A lone cysteine, flanked by a phenylalanine and a tyrosine, marks the strand that this binder lies against on L-ectoine synthase from a Xanthomonadales bacterium. In the 74-residue starting design, the first strand pairs with that stretch, while the third pairs with the target's C-terminal segment. All structures and outcomes here are computed, not measured.

Target sequence: MLFRTVNEIIGTDREYVGDGFKSRRLVTQDDGLPVSVHETTIAADLELRFCYREHSETVYCIQGSAKLENISSGEVHTISPGTLYSVGIGEEHVLRTVSLTRFLCIFDPPLAGDELAESRVVDES

Starting binder: EPFRLVGFMELRRRSSDAPIRIQVLYESASGRRVRVTAEFSDPADAERARELAGDPEAFEAHLAEVEREAARRR

A model of the two together, with the target as the first chain:
């Protein structure tokens, strides 16, 4: 049995803190489950364009509001607490947040938790 | 060994001229993952980087060119 809380992973290497978002890696590939699970918080007033080439993603909105656009179809959906959406492998989409949002994100197959990070500022001021 | 693009994210703040951030995740055949985060002031440079993300060598060449241009302006 796996048992883990968000509180025990905040501030550890299971939490990625970016500019405008946080990803709390509750389940990663190394945990040996068929999926990975993340709690993601995204600040208001952001536009995030995503594409995952090797994983499908299912997302459940816990808090906040946003708009979701599927690039290929042009469809736009309103996201609010209780909304679930799923994007397949290679489906490019745009999330535009209105408020601070919180999501539960599930990836199939699971994301690894041990990537090497490289930060690079290529055009500054 | 060659890297392949697993995914990308492009992030921008909707209400400001803040830099555009592109994050790419690459993976080798052995399962080693590398996440590269790059920031761009010019939206055209960010768009080009996104277009090149599937070609790691071209992506790096583009980053290096933007860095060189920024250095000349300093």
């Amino acid at each position: 049995m796996l048992f883990r809380t968000v509180n025990e992973i905040i501030g550890t290497d299971r939490e990625y803190v970016g500019d405008g978002f946080k990803s709390r890696r509750l389940v990663t590939q190394d945990d040996g489950l068929p999926v990975s699970v993340h709690e993601t918080t995204i600040a208001a007033d952001l536009e995030l364009r995503f594409c995952y080439r090797e994983h499908s993603e299912t997302v459940y909105c816990i808090q906040g509001s946003a708009k979701l656009e599927n690039i290929s179809s042009g469809e736009v959906h309103t996201i609010s607490p209780g909304t679930l959406y799923s994007v397949g492998i290679g489906e490019e989409h745009v999330l535009r947040t209105v408020s601070l949002t919180r999501f539960l994100c599930i990836f199939d197959p699971p994301l690894a938790g041990d990537e090497l990070a490289e930060s690079r500022v290529v055009d500054e001021s | 060994e060659p890297f392949r693009l697993v995914g990308f994210m492009e992030l921008r703040r909707r209400s400001s001229d803040a830099p555009i951030r592109i994050q790419v995740l690459y993976e080798s055949a052995s399962g080693r993952r590398v996440r590269v985060t790059a920031e761009f002031s010019d939206p055209a440079d960010a768009e080009r980087a996104r277009e090149l993300a599937g070609d790691p060598e071209a992506f790096e060449a583009h980053l290096a060119e933007v860095e060189r241009e920024a250095a000349r302006r300093r």

Each variant makes one substitution in the binder and is compared with the baseline, the best design up to that point.

Changing alanine 64 to aspartate in the second helix leaves predicted binding about the same. The alanine only grazes the target's Arg120, whereas the aspartate forms a salt bridge with it. Binder Glu60 and Glu67 already pair with that arginine, so another acid may be redundant. The baseline stays.

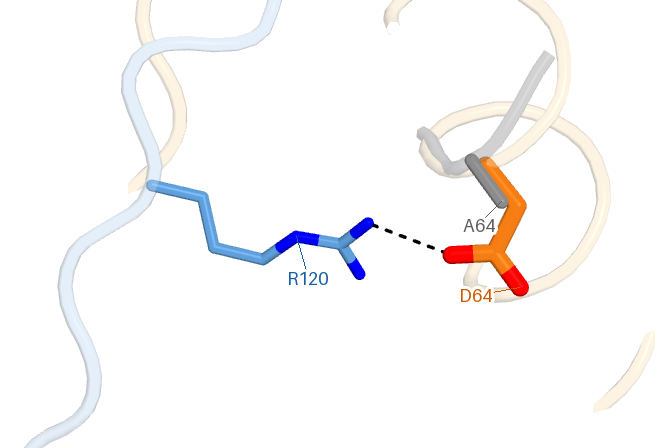
Alanine 64 to aspartate beside Arg120, with the old side chain in gray, the new one in orange and target residues in blue. Only one of the repeated predictions is pictured each time, with dashes for its possible hydrogen bonds; the description keeps to bonds found in a majority of the models.

With alanine 38 to asparagine, in the third strand, predicted binding is weaker. The asparagine still packs against target Val122 and adds a hydrogen bond to Arg120, but binder Leu63 and Glu67 lose their hold on that arginine. The larger side chain may disturb the helix contacts, and alanine is kept.

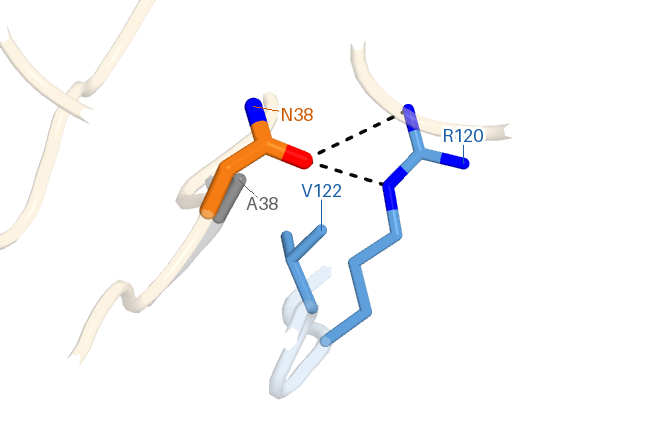
Alanine 38 to asparagine, with target Arg120 and Val122.

Taking serine 41 to alanine, in the loop after that strand, makes no real difference to computed binding. Both residues rest against target Asp123, suggesting that the hydroxyl contributes little. Serine remains.

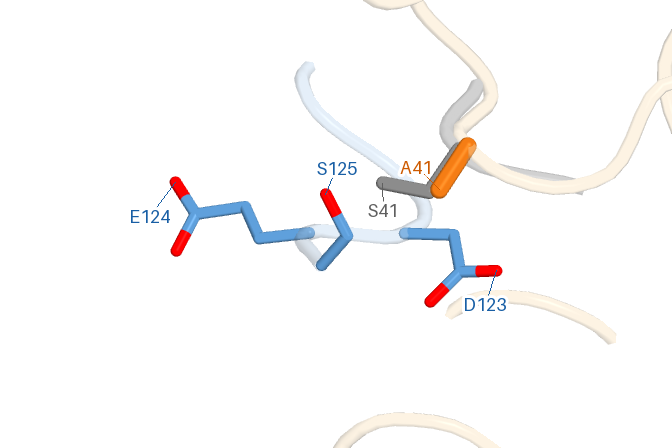
Serine 41 to alanine near target Asp123, Glu124 and Ser125.

In the first strand, leucine 5 to isoleucine is expected to reduce affinity. Either side chain just brushes target Arg53, so the contacts do not explain the loss. Leucine stays.

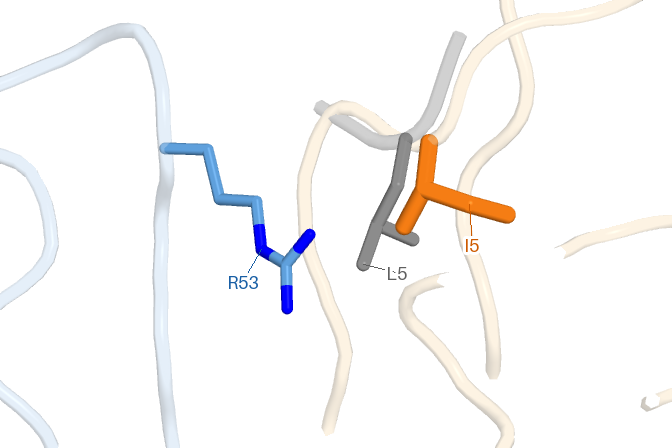
Leucine 5 to isoleucine next to target Arg53.

The variant with arginine 32 to asparagine, in the third strand, is predicted to bind about as well as the baseline. A glancing contact with target Leu116 disappears, apparently at little cost. The substitution is not adopted.

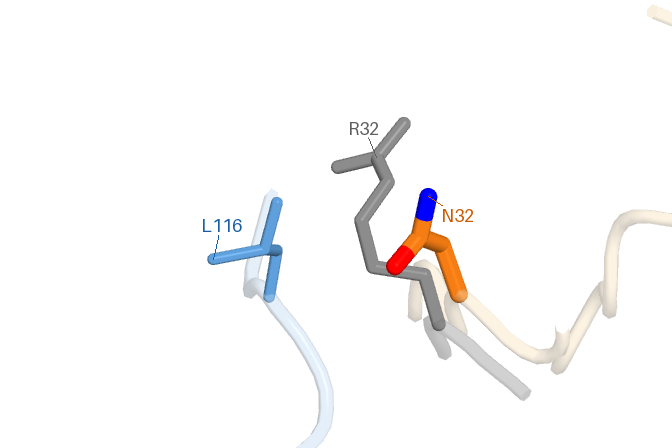
Arginine 32 to asparagine beside target Leu116.

Changing glutamate 47 to alanine in the binder's first helix is predicted to stabilize the complex. Neither residue makes a lasting contact with the target. Elsewhere, binder Leu5 settles against target Arg53, while Glu39 loses its backbone hydrogen bond to target Arg120 and Glu67 loses its salt bridge to the same residue.

These shifts offer no clear explanation. Alanine favors helices, and removing an acid may help against an acidic target, but both ideas are inferences. This variant becomes the baseline.

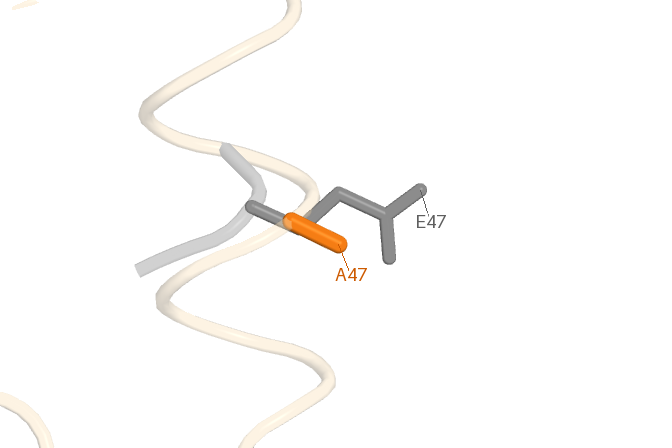
Glutamate 47 to alanine, with no target residue close enough to draw.

With arginine 12 to tyrosine, in the first strand, computed binding goes down sharply. The arginine forms a salt bridge with the target's Glu47. Tyrosine preserves the backbone pairing and packing there, but offers a neutral hydrogen bond in place of the charge pair.

Nearby, binder Arg14 stops packing against target Leu46, Glu47 and Arg96, although it gains a salt bridge to target Asp45 and a hydrogen bond to the Leu46 backbone. The lost charge and the rearranged neighbor could both contribute. Arginine is retained.

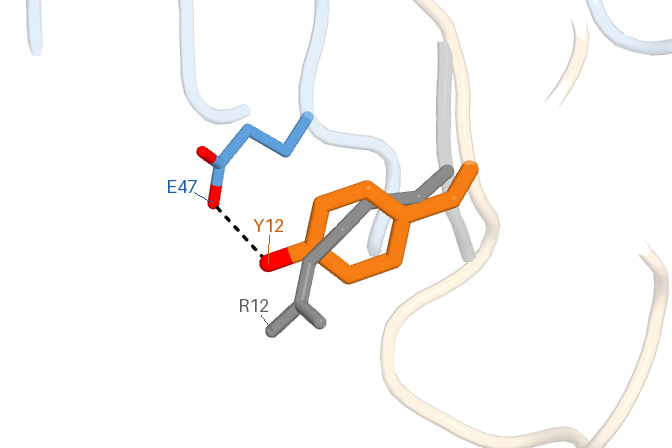
Arginine 12 to tyrosine against target Glu47.

Earlier in the same strand, valine 6 to leucine is predicted to bind worse. Both residues make a backbone hydrogen bond with target Arg53 and pack against Glu54. With contacts unchanged, valine's greater preference for strands is one possible reason, and it stays.

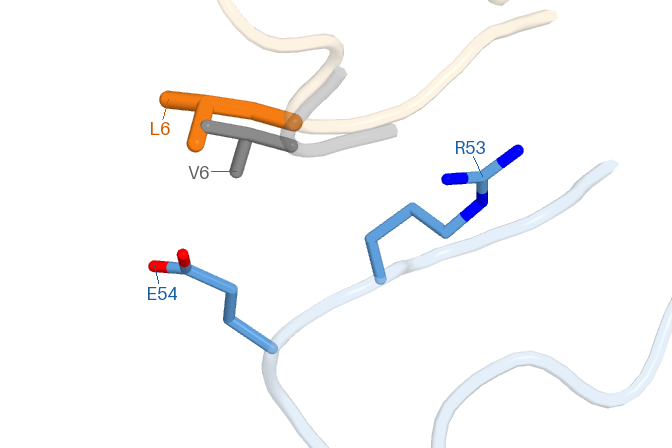
Valine 6 to leucine, with target Arg53 and Glu54.

Substituting alanine 38 to phenylalanine in the third strand is expected to reduce affinity greatly. In this baseline, the alanine only skims target Arg120 and Val122, and the ring packs against both. However, binder Glu60 loses its salt bridge to Arg120, and more distant contacts go too, from Phe8 to target Arg49 and from Ser15 to target Asp45.

New contacts from binder Arg33 and Val34 evidently do not compensate. Together with the asparagine result, this suggests that the position has little spare room. Alanine remains.

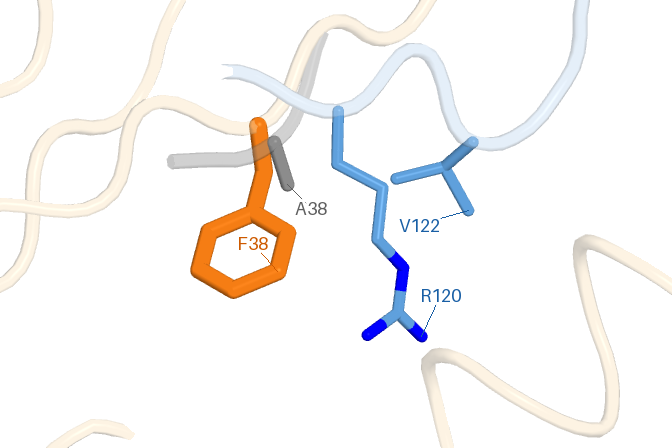
Alanine 38 to phenylalanine beside target Arg120 and Val122.

For glycine 7 to glutamine, in the first strand, predicted binding is stronger. Glycine lies only loosely against target Cys51, Tyr52 and Arg53, whereas glutamine packs against the Tyr52 ring. Its binder neighbor Phe8 gives up packing against target Cys51 and Glu92.

The benefit plausibly comes from covering the tyrosine and from replacing a flexible glycine within a paired strand. The new baseline carries both Gln7 and Ala47.

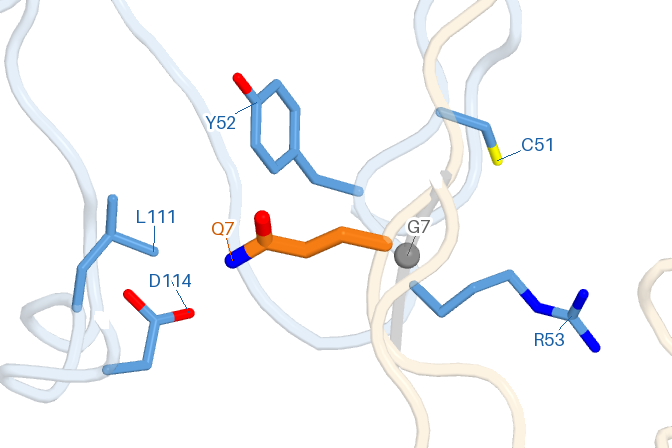
Glycine 7 to glutamine among target Cys51, Tyr52, Arg53, Leu111 and Asp114.

Changing glutamate 39 to phenylalanine in the third strand leaves computed binding essentially level. The glutamate sits near the like charge of target Asp123. Phenylalanine removes that pairing, packs against Val121 and Asp123, keeps the backbone bond to Val122 and adds one to Glu124. The contacts look better, yet they bring no clear gain, and the baseline holds.

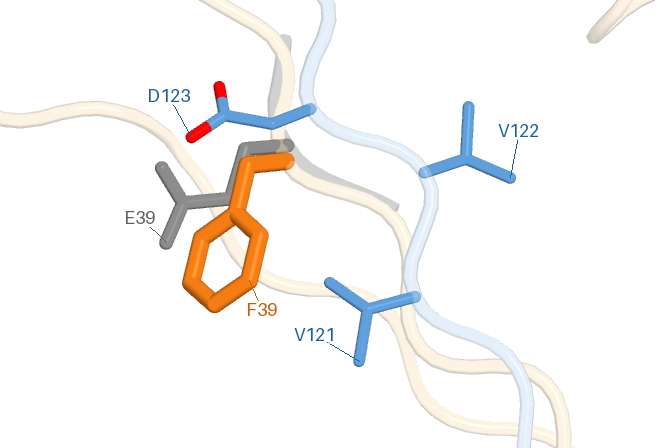
Glutamate 39 to phenylalanine along target Val121, Val122 and Asp123.

In the first strand, phenylalanine 8 to isoleucine is predicted to destabilize the complex. The backbone hydrogen bond to target Cys51 survives, and isoleucine even adds packing against that cysteine. The contacts do not account for the decline, and phenylalanine is kept.

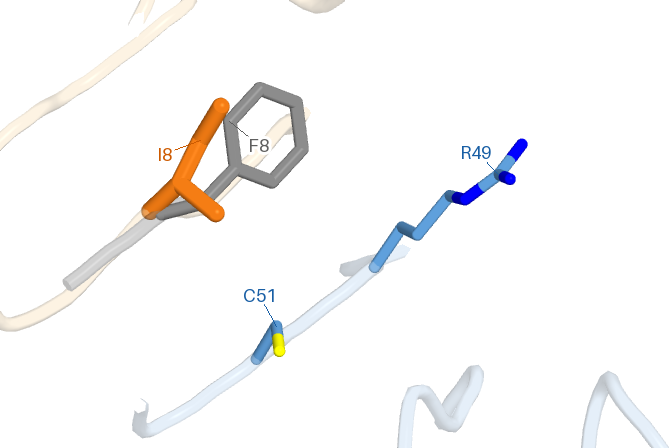
Phenylalanine 8 to isoleucine near target Arg49 and Cys51.

With arginine 33 to valine, in the third strand, predicted binding is much weaker. In the baseline, this arginine packs against target Asp114 and Ala117 and pairs through its backbone with Glu118. The variant cannot be placed on the target with confidence, so its contacts are unknown. A long, positive side chain may help hold this acidic segment, and arginine stays.

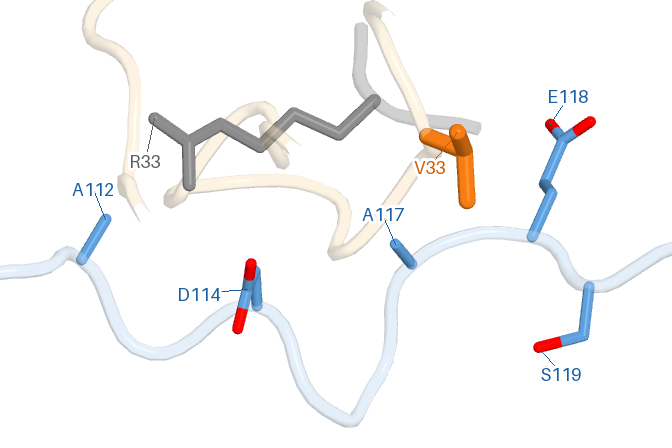
Arginine 33 to valine, laid onto the earlier design's pose, with target Ala112, Asp114, Ala117, Glu118 and Ser119.

Further along that strand, arginine 35 to tyrosine is expected to leave affinity roughly unchanged. The arginine's backbone bonds with target Glu118 and Arg120. Tyrosine keeps the Glu118 bond, hydrogen bonds to Asp114 and packs against Asp114 and Glu115, but the Arg120 bond is lost, as is the one from binder Arg33 to Glu118. Gains and losses seem to cancel, and the substitution is set aside.

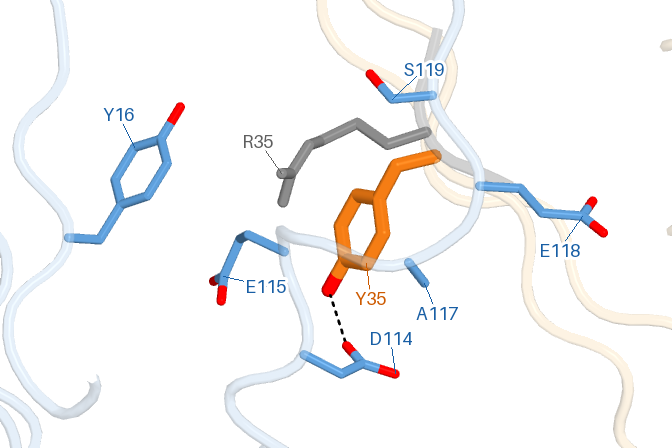
Arginine 35 to tyrosine among target Tyr16, Asp114, Glu115, Ala117, Glu118 and Ser119.

The loop variant serine 41 to asparagine is predicted to bind much like the baseline. Both residues hydrogen bond to target Glu124 through a backbone contact, which may be why the side chain matters little. Serine is kept.

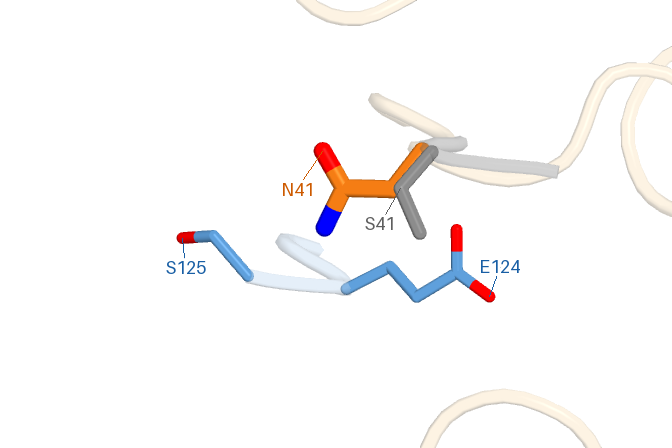
Serine 41 to asparagine beside target Glu124 and Ser125.

Taking alanine 18 to glycine, in the loop after the first strand, barely moves computed binding. Neither residue keeps up a contact with the target. Binder Arg13 loses its salt bridge to target Asp19 with no evident penalty, and the baseline stands.

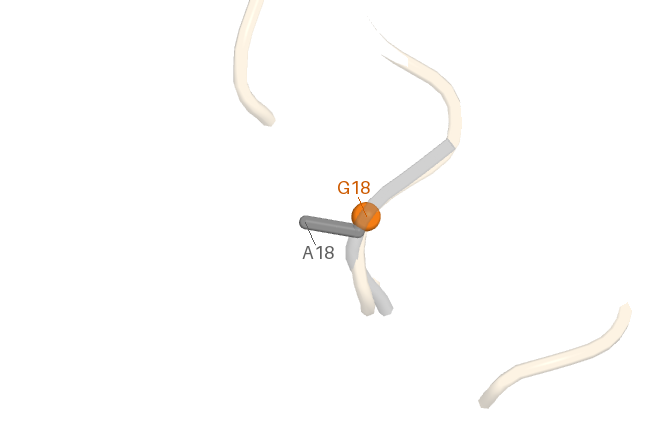
Alanine 18 to glycine, with no target residue near enough to show.

The best design overall combines glutamate 47 to alanine with glycine 7 to glutamine. It is predicted to bind far better than the starting design, and its interface is modelled with confidence.

Final binder: EPFRLVQFMELRRRSSDAPIRIQVLYESASGRRVRVTAEFSDPADAARARELAGDPEAFEAHLAEVEREAARRR

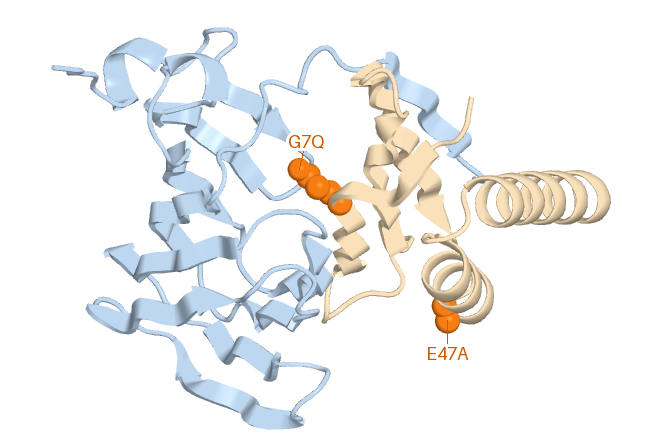
The final complex, with the target in pale blue, the binder in pale orange and the side chains that differ from the start as orange spheres.

The predictions favor a binder that pairs backbone to backbone with two stretches of this target. Along target Asp45 to Arg53, the pairing comes from binder Val6, Phe8, Glu10, Arg12 and Arg14. Between them, Met9 and Leu11 cover the hydrophobic patch of target Phe21, Leu46, Leu48 and Phe50, although neither was varied. Position 7 does better with glutamine reaching target Tyr52 than with glycine, and position 12 favors a positive charge facing target Glu47.

Along the target's C-terminal segment, binder positions 33, 35, 37 and 39 pair with Glu118, Arg120 and Val122. This register has slid by two residues since the start, so individual contacts here deserve caution. The predictions favor arginine at 33 and a small residue at 38, while positions 32, 35, 39 and 41 tolerate the substitutions tried. Away from the interface, binder position 47 does better as alanine than as glutamate.

The changes to avoid, on these predictions, are bulk at 38, loss of the arginine at 12 or 33, and the seemingly mild hydrophobic swaps tried at 5, 6 and 8. An added salt bridge or extra packing is not enough by itself to improve predicted binding to this target.